The DUF2019 domain-containing protein from Hyphomicrobiales poses a problem of mixed chemistry. Its largely helical site sets aromatic and aliphatic side chains beside acidic ones, so a binder must cover greasy surface without leaving polar groups stranded from water or a partner. All structures and binding effects here are computed, not measured.

Target sequence: MRQYGIPCTVKRNLSRLSDEALRDLFEHLAIRQGDAWVLGDPETVPRYTKLYFEIVDVVTELQSRPGDQRRVLIPLLEHENWQVRLKTATNVFALVPEQARRTLQWLSETGAAPVFFEAGSFLGAVDDGMYVPT

Starting minibinder, 91 residues: NLKRIWEVLERFLLRLYRDIFEENARIPDSAESYENMKQQVIDRAKSPEFRAALSAALREAGATPEVIEAALRFFQQQAEILFDIFASQLQ

Backbone model:
């Protein structure tokens, strides 16, 4: 049975990819996730959620590598695509918390739905102690 | 006015999640408890009591009836989507 979102790619394909290839895949998936959001479209939730878990798979592979290779994502905090900035900041928050917080704060102030809402809600959850990034 | 509306939505989202996590001993410990908590988020966000409270807060923030309806729809989409993000990051 094929995995969601990328029917020809499986978990073993991720383990064979370089850190840089995983970063490029992360970027691609984040861009697609931002494009999946459409207010009022009932398919938005399953599309966005499917891409969320595909991103989780990529980030988990990076995190599992010696030295926590999520660090290759850090330059994406300044990416031109705001969904990429968002997904980068939430996933590298534990590695570079001050830099990730600045990015999330900036996103929360743009007013660009849905990105600003997710960014603001993430910061609120962290500040409340509801969520402790790892 | 738009900023106040978004602040209301954020406040209601975080309160909803905190209530659900506290009622369920915070951390889902199985796929079943995870899906149960997610369903509780969905069901509560749709409940008449929650919708009435959120609508009243949005009205106080200056939202028109049309904006309130759009904001409620946005909230329901986001509450389900963001649950996965917050729950998967819990320890």

The binder meets the site mainly through helices 1 and 4. Each round mutates the baseline, meaning the best design so far, and only mutations that improve on it carry forward.

## Round 1: F74W

The predicted effect of F74W is a large drop in target engagement. In the baseline, Phe74 on helix 4 nestles among the target's Trp37, Leu39, Pro114 and Phe117; with tryptophan, the binder cannot be placed reliably. The larger ring may not fit this hydrophobic niche.

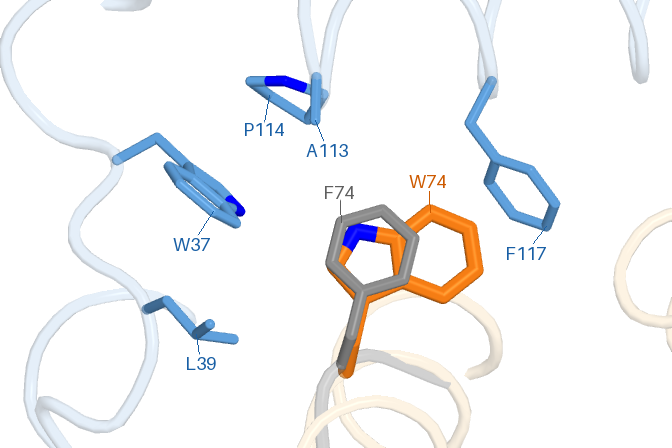
F74W overlaid on the baseline pose near target Trp37 and Phe117, with the old side chain gray, the new one orange and target residues blue. These views use one predicted model apiece and draw its polar contacts as dashes; the text goes by what most predictions agree on, which may be fewer bonds.

## Round 2: Y34F and Q78K

For Y34F with Q78K, the computed verdict is strongly unfavorable. Tyr34 on helix 2 originally grazes target Phe53, and Gln78 on helix 4 rests against target Phe117. The variant has no dependable binding geometry. A lysine charge may be costly beside that ring, but neither mutation is tested alone.

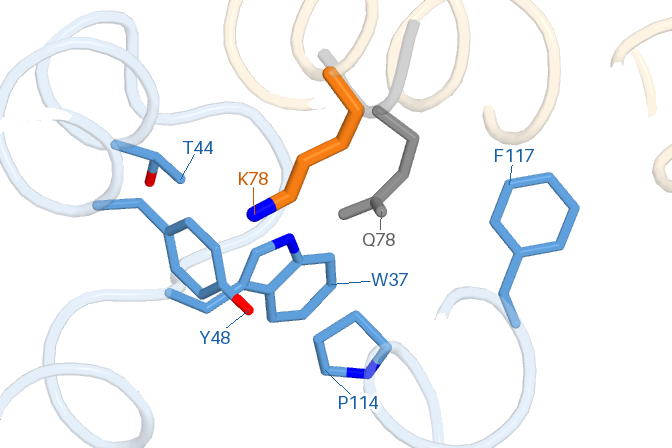
Q78K overlaid on the baseline pose near target Trp37, Tyr48 and Phe117.

## Round 3: W6L and E10V

Predicted binding under W6L and E10V is severely impaired. On helix 1, Trp6 covers target Ala113 and Phe116, while Glu10 lies along target Phe117, Gly120 and Ser121. Shortening both side chains and removing the charge leaves the complex uncertain, and either change could be responsible.

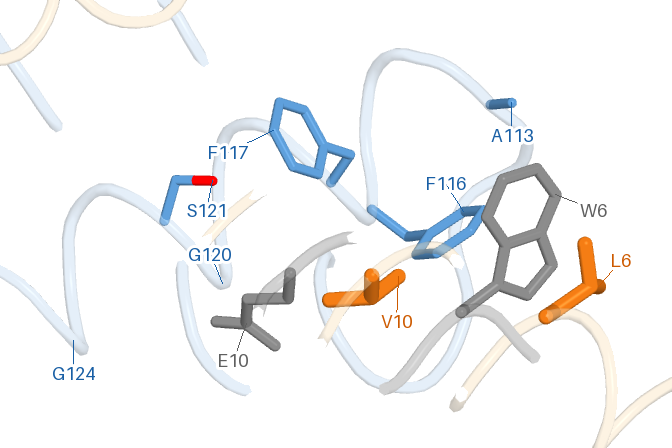
W6L and E10V beside target Phe116, Phe117 and Ser121.

## Round 4: L9F and Y34A

Modelled affinity after L9F and Y34A is much reduced. Binder Leu9 leans on target Phe117 and binder Tyr34 skims target Phe53, but no convincing arrangement survives the substitutions. Crowding on helix 1 and lost support within the binder are both plausible.

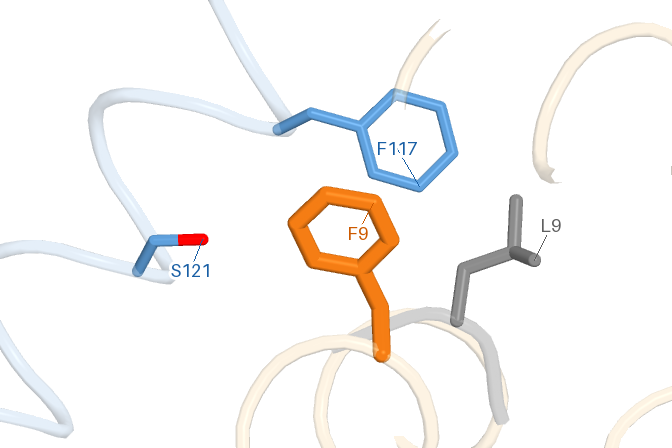
L9F beside target Phe117 and Ser121.

## Round 5: L9F, F86L and Q89E

The variant carrying L9F, F86L and Q89E has far lower predicted affinity. Besides altering Leu9 again, it changes the end of helix 4, where Phe86 meets target Ser121 and Phe122 and Gln89 hydrogen-bonds to target Tyr131. Leucine offers less surface and glutamate lacks the amide's donor, though the unresolved complex cannot show which matters.

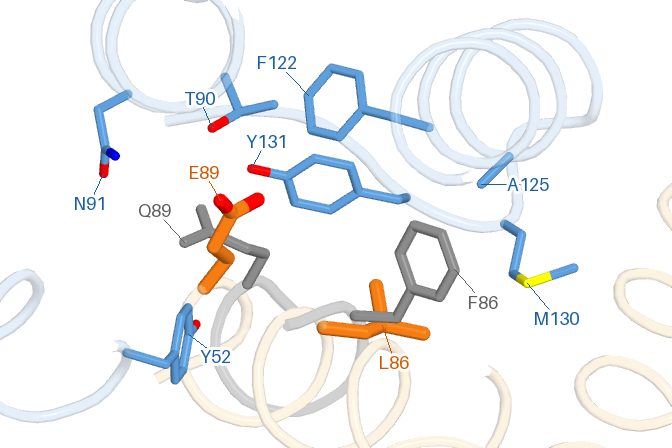
F86L and Q89E overlaid on the baseline pose near target Phe122 and Tyr131.

## Round 6: Y34M, K38Q and I85N

Together, Y34M, K38Q and I85N sharply reduce computed engagement. Binder Tyr34 and Lys38 only brush target Phe53 and Thr49, respectively, whereas Ile85 presses against target Tyr52 and Glu118. The variant has no trustworthy placement, and the firmer contact is not necessarily the source of the loss.

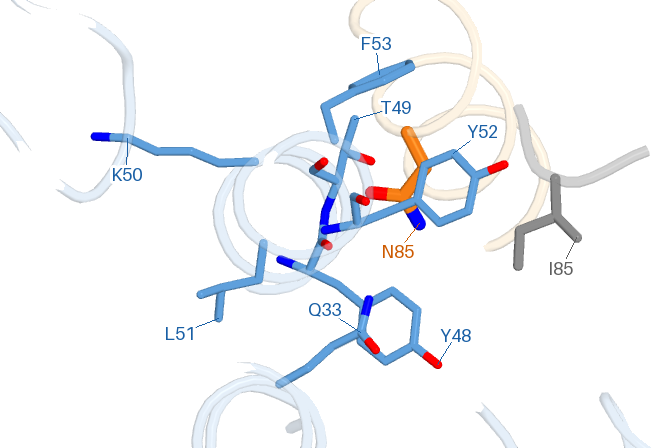
I85N overlaid on the baseline pose near target Tyr48, Tyr52 and Phe53.

## Round 7: L9F, E10F and L14F

Looking at L9F, E10F and L14F, the prediction is heavily unfavorable. Binder Leu9 and Glu10 share target Phe117, and Leu14 covers target Gly124, Ala125 and Met130. Small residues such as glycine let helices approach closely, so the added rings may lack room, which could explain why no clear complex emerges.

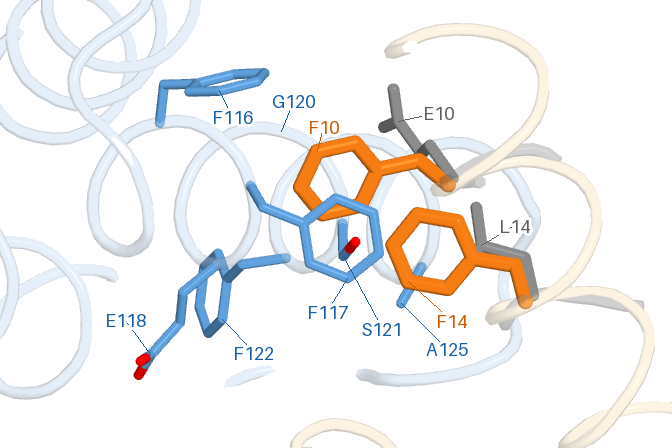
E10F and L14F overlaid on the baseline pose near target Phe117, Gly120 and Ala125.

## Round 8: L9G, F21Y and Q89S

Binding under L9G, F21Y and Q89S is expected to suffer greatly. Glycine removes the side chain facing target Phe117, tyrosine adds a hydroxyl near target Met130, and serine shortens the reach toward target Tyr131. The resulting geometry is uncertain, and these effects cannot be separated.

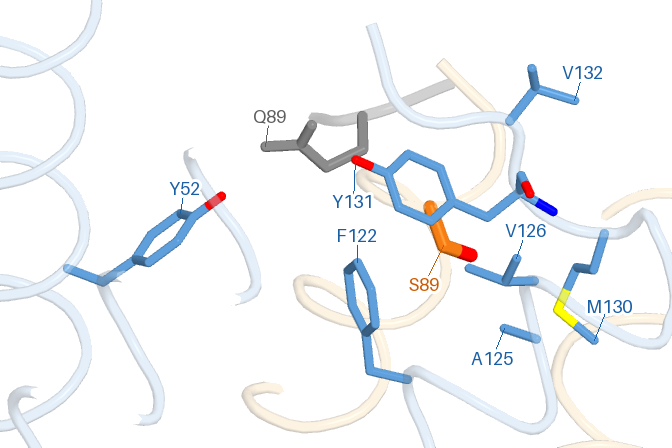
Q89S overlaid on the baseline pose near target Met130, Tyr131 and Val132.

## Round 9: E10L

Predicted affinity after E10L falls steeply. Glu10's fit against target Phe117, Gly120 and Ser121 gives way to an ill-defined complex, although leucine might seem suited to an aromatic neighbor. Glutamate's slimmer stem or its charge may matter, consistent with the losses in the valine and phenylalanine variants.

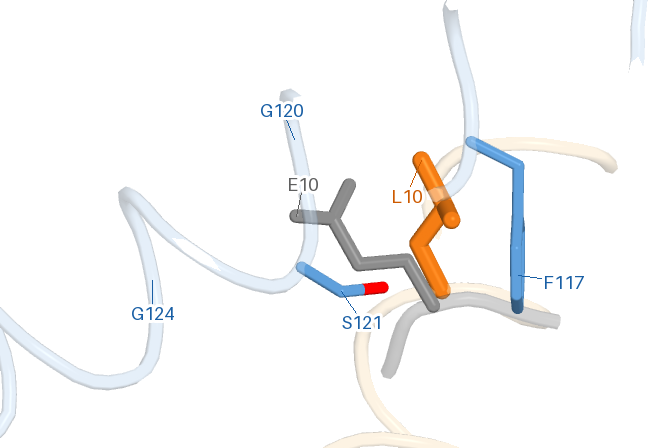
E10L beside target Phe117, Gly120 and Ser121.

## Round 10: K38M

Variant K38M has much lower computed affinity than the baseline. Lys38 on helix 2 makes only glancing contact with target Thr49, yet replacing its charge with a thioether leaves no reliable binding mode. The contacts do not explain so large a loss.

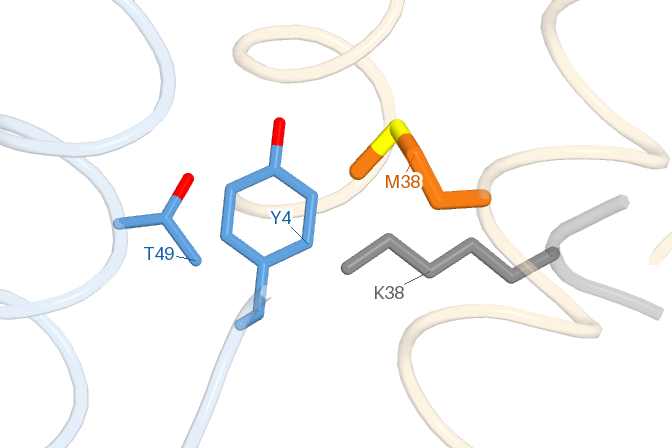
K38M with target Tyr4 and Thr49.

## Round 11: D29Y

The predicted effect of D29Y is a large gain in engagement, making this the new baseline. Asp29, in a binder loop, has no persistent target partner, while tyrosine lightly touches target Gln3 and Tyr4.

Elsewhere, binder Phe86 gains packing with target Met130 and Tyr131, and Gln89 gains a hydrogen bond to the backbone of target Val132, although Ser88 loses its bond to target Tyr52. The benefit may therefore come partly from how helix 4 settles.

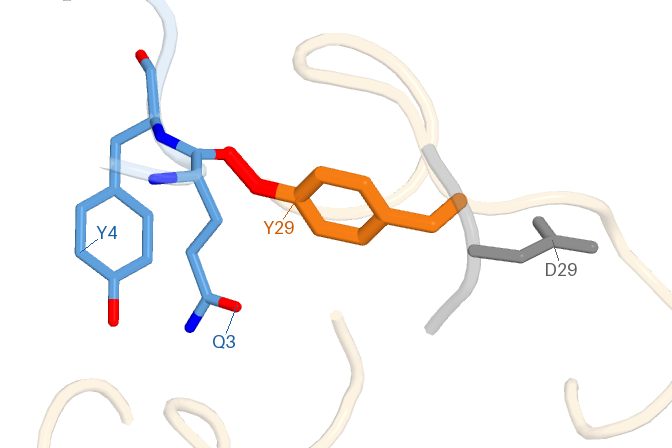
D29Y with target Gln3 and Tyr4.

## Round 12: E80D, I81Q and D84R

For E80D, I81Q and D84R, the modelled verdict is decidedly unfavorable, with a large loss and no settled pose. On helix 4, Glu80 touches target Val45, Ile81 sits against target Val45 and Tyr48, and Asp84 meets target Tyr52 and Phe53. Shorter reach, added polarity or reversed charge could each disturb this stretch.

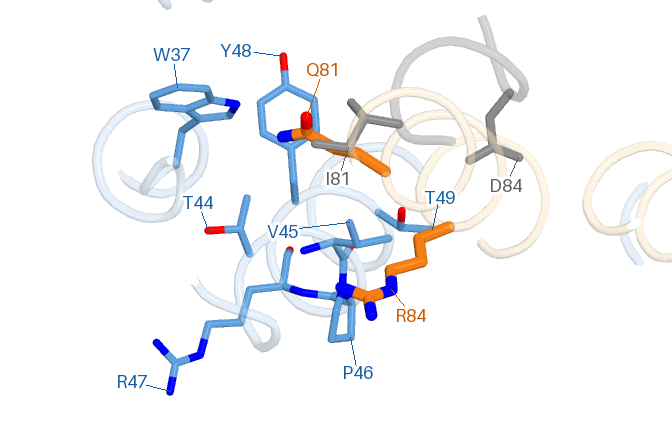
I81Q and D84R overlaid on the baseline pose near target Val45 and Tyr48.

## Round 13: Q77D and F86D

Computed binding under Q77D and F86D is badly impaired. Binder Gln77 skirts the target loop around Leu39, while Phe86 fits among target Ser121, Phe122, Ala125, Met130 and Tyr131. The variant cannot be positioned with confidence. Burying a carboxylate in place of that ring is probably costly, though Q77D may contribute.

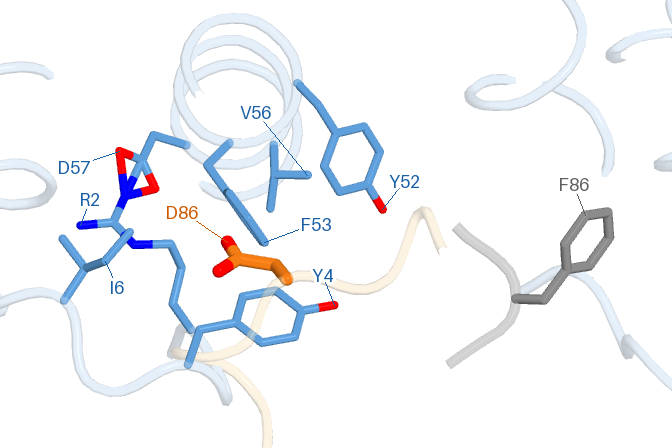
F86D overlaid on the baseline pose with target Tyr4, Tyr52 and Phe53.

## Round 14: S30N and D84P

Predicted affinity after S30N and D84P improves, and both join the baseline. Binder loop position 30 has no lasting target contact before or after. Pro84 keeps aspartate's packing against target Tyr52 and Phe53 and its backbone hydrogen bond to Tyr52, while binder Tyr34 loses contact with target Tyr4. Proline often strains a helix, but its nonpolar ring may suit these aromatics. Neither mutation can be credited separately.

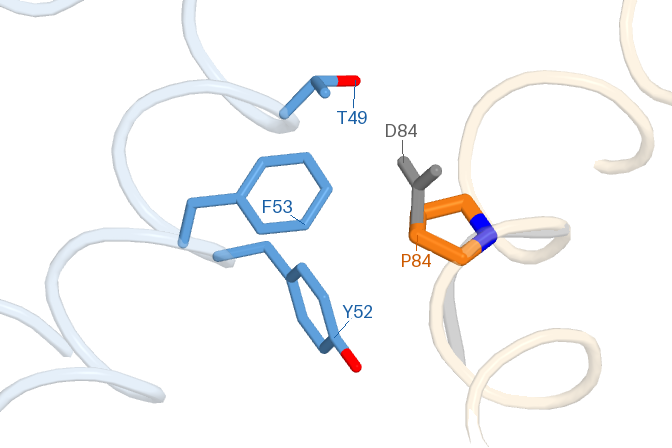
D84P beside target Thr49, Tyr52 and Phe53.

## Round 15: A70I

Variant A70I roughly matches the baseline in predicted affinity and is not kept. Ala70 on helix 4 has no regular target partner, and isoleucine just reaches target Leu39. Binder Ala31 and Tyr34 also gain contact with target Tyr4, and Gln77 with target Leu39. Extra contacts need not make a better design.

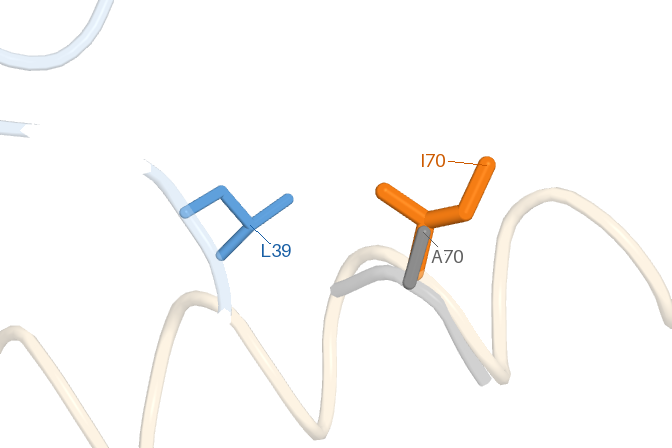
A70I beside target Leu39.

## Round 16: W6G

W6G greatly reduces modelled engagement. Binder Trp6 lies against target Phe116, and without its side chain the binder's placement becomes doubtful. Glycine may both remove that packing and loosen helix 1.

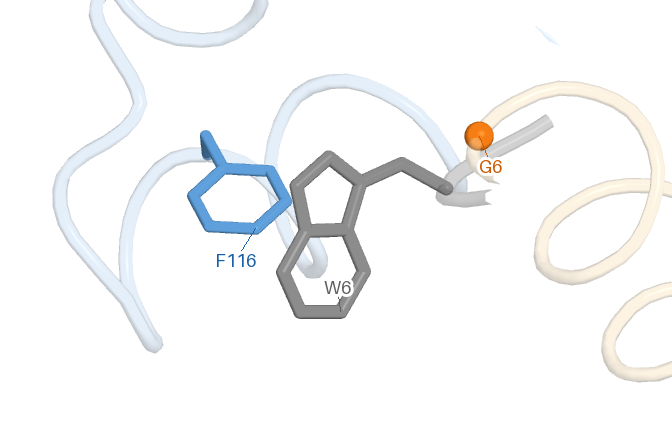
W6G overlaid on the baseline pose beside target Phe116.

## Round 17: W6T, L82N and I85E

Looking at W6T, L82N and I85E, the predicted verdict is favorable, and all are kept. Thr6 still touches target Phe116, so a large ring is not essential in this combination. Asn82 retains leucine's contact with target Glu118 but leaves Phe117. Glu85 stays against target Tyr52 and trades Glu118 for packing and a hydrogen bond with target Tyr131.

Binder Gln77 shifts from target Trp37 to Leu39, Thr44 and the Gly40 backbone, while Pro84 loses its hydrogen bond to target Tyr52. Polar side chains may suit the nearby acid and hydroxyl groups, but the gain belongs to the set.

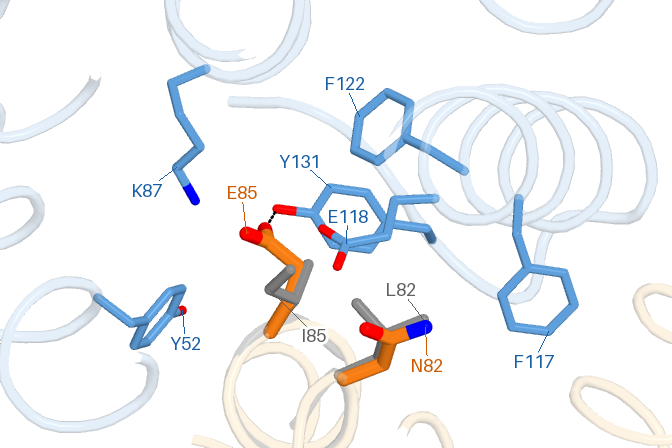
L82N and I85E among target Tyr52, Glu118 and Tyr131.

## What the target wants

The best design combines W6T, D29Y, S30N, L82N, D84P and I85E. Its interface is confidently modelled, and its predicted binding is far better than the start's.

Final sequence: NLKRITEVLERFLLRLYRDIFEENARIPYNAESYENMKQQVIDRAKSPEFRAALSAALREAGATPEVIEAALRFFQQQAEINFPEFASQLQ

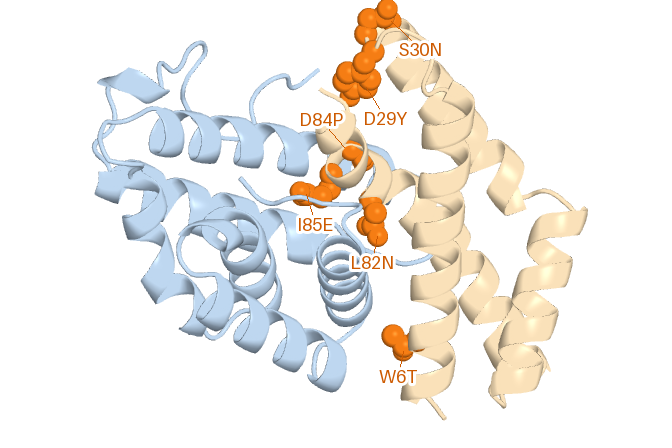
The final complex, with the target pale blue, the binder pale orange and side chains that differ from the start as orange spheres.

The predictions favor a binder that surrounds target Phe117, here with Leu9, Glu10, Leu13, Phe74 and Gln78. Hydrophobic side chains extend the cover: Leu14, Tyr17 and Phe21 over target Met130, Ile81 against target Val45 and Tyr48, Pro84 against target Tyr52 and Phe53, and Phe86 over target Ser121 and Ala125.

Around that core, they favor polar groups with partners. Binder Gln77 and Gln89 hydrogen-bond to target backbone, Gln78 to target Trp37 and Glu118, and Glu85 to target Tyr131, while Arg18 forms a salt bridge with target Asp128. Tyrosine at binder position 29 gives the only gain traced to a single mutation.

On the binder, the predictions argue against tryptophan at 74, leucine at 10, methionine at 38 and glycine at 6. They also disfavor added rings on helix 1 and charge at 78 or 86, though that evidence comes only from combined mutations.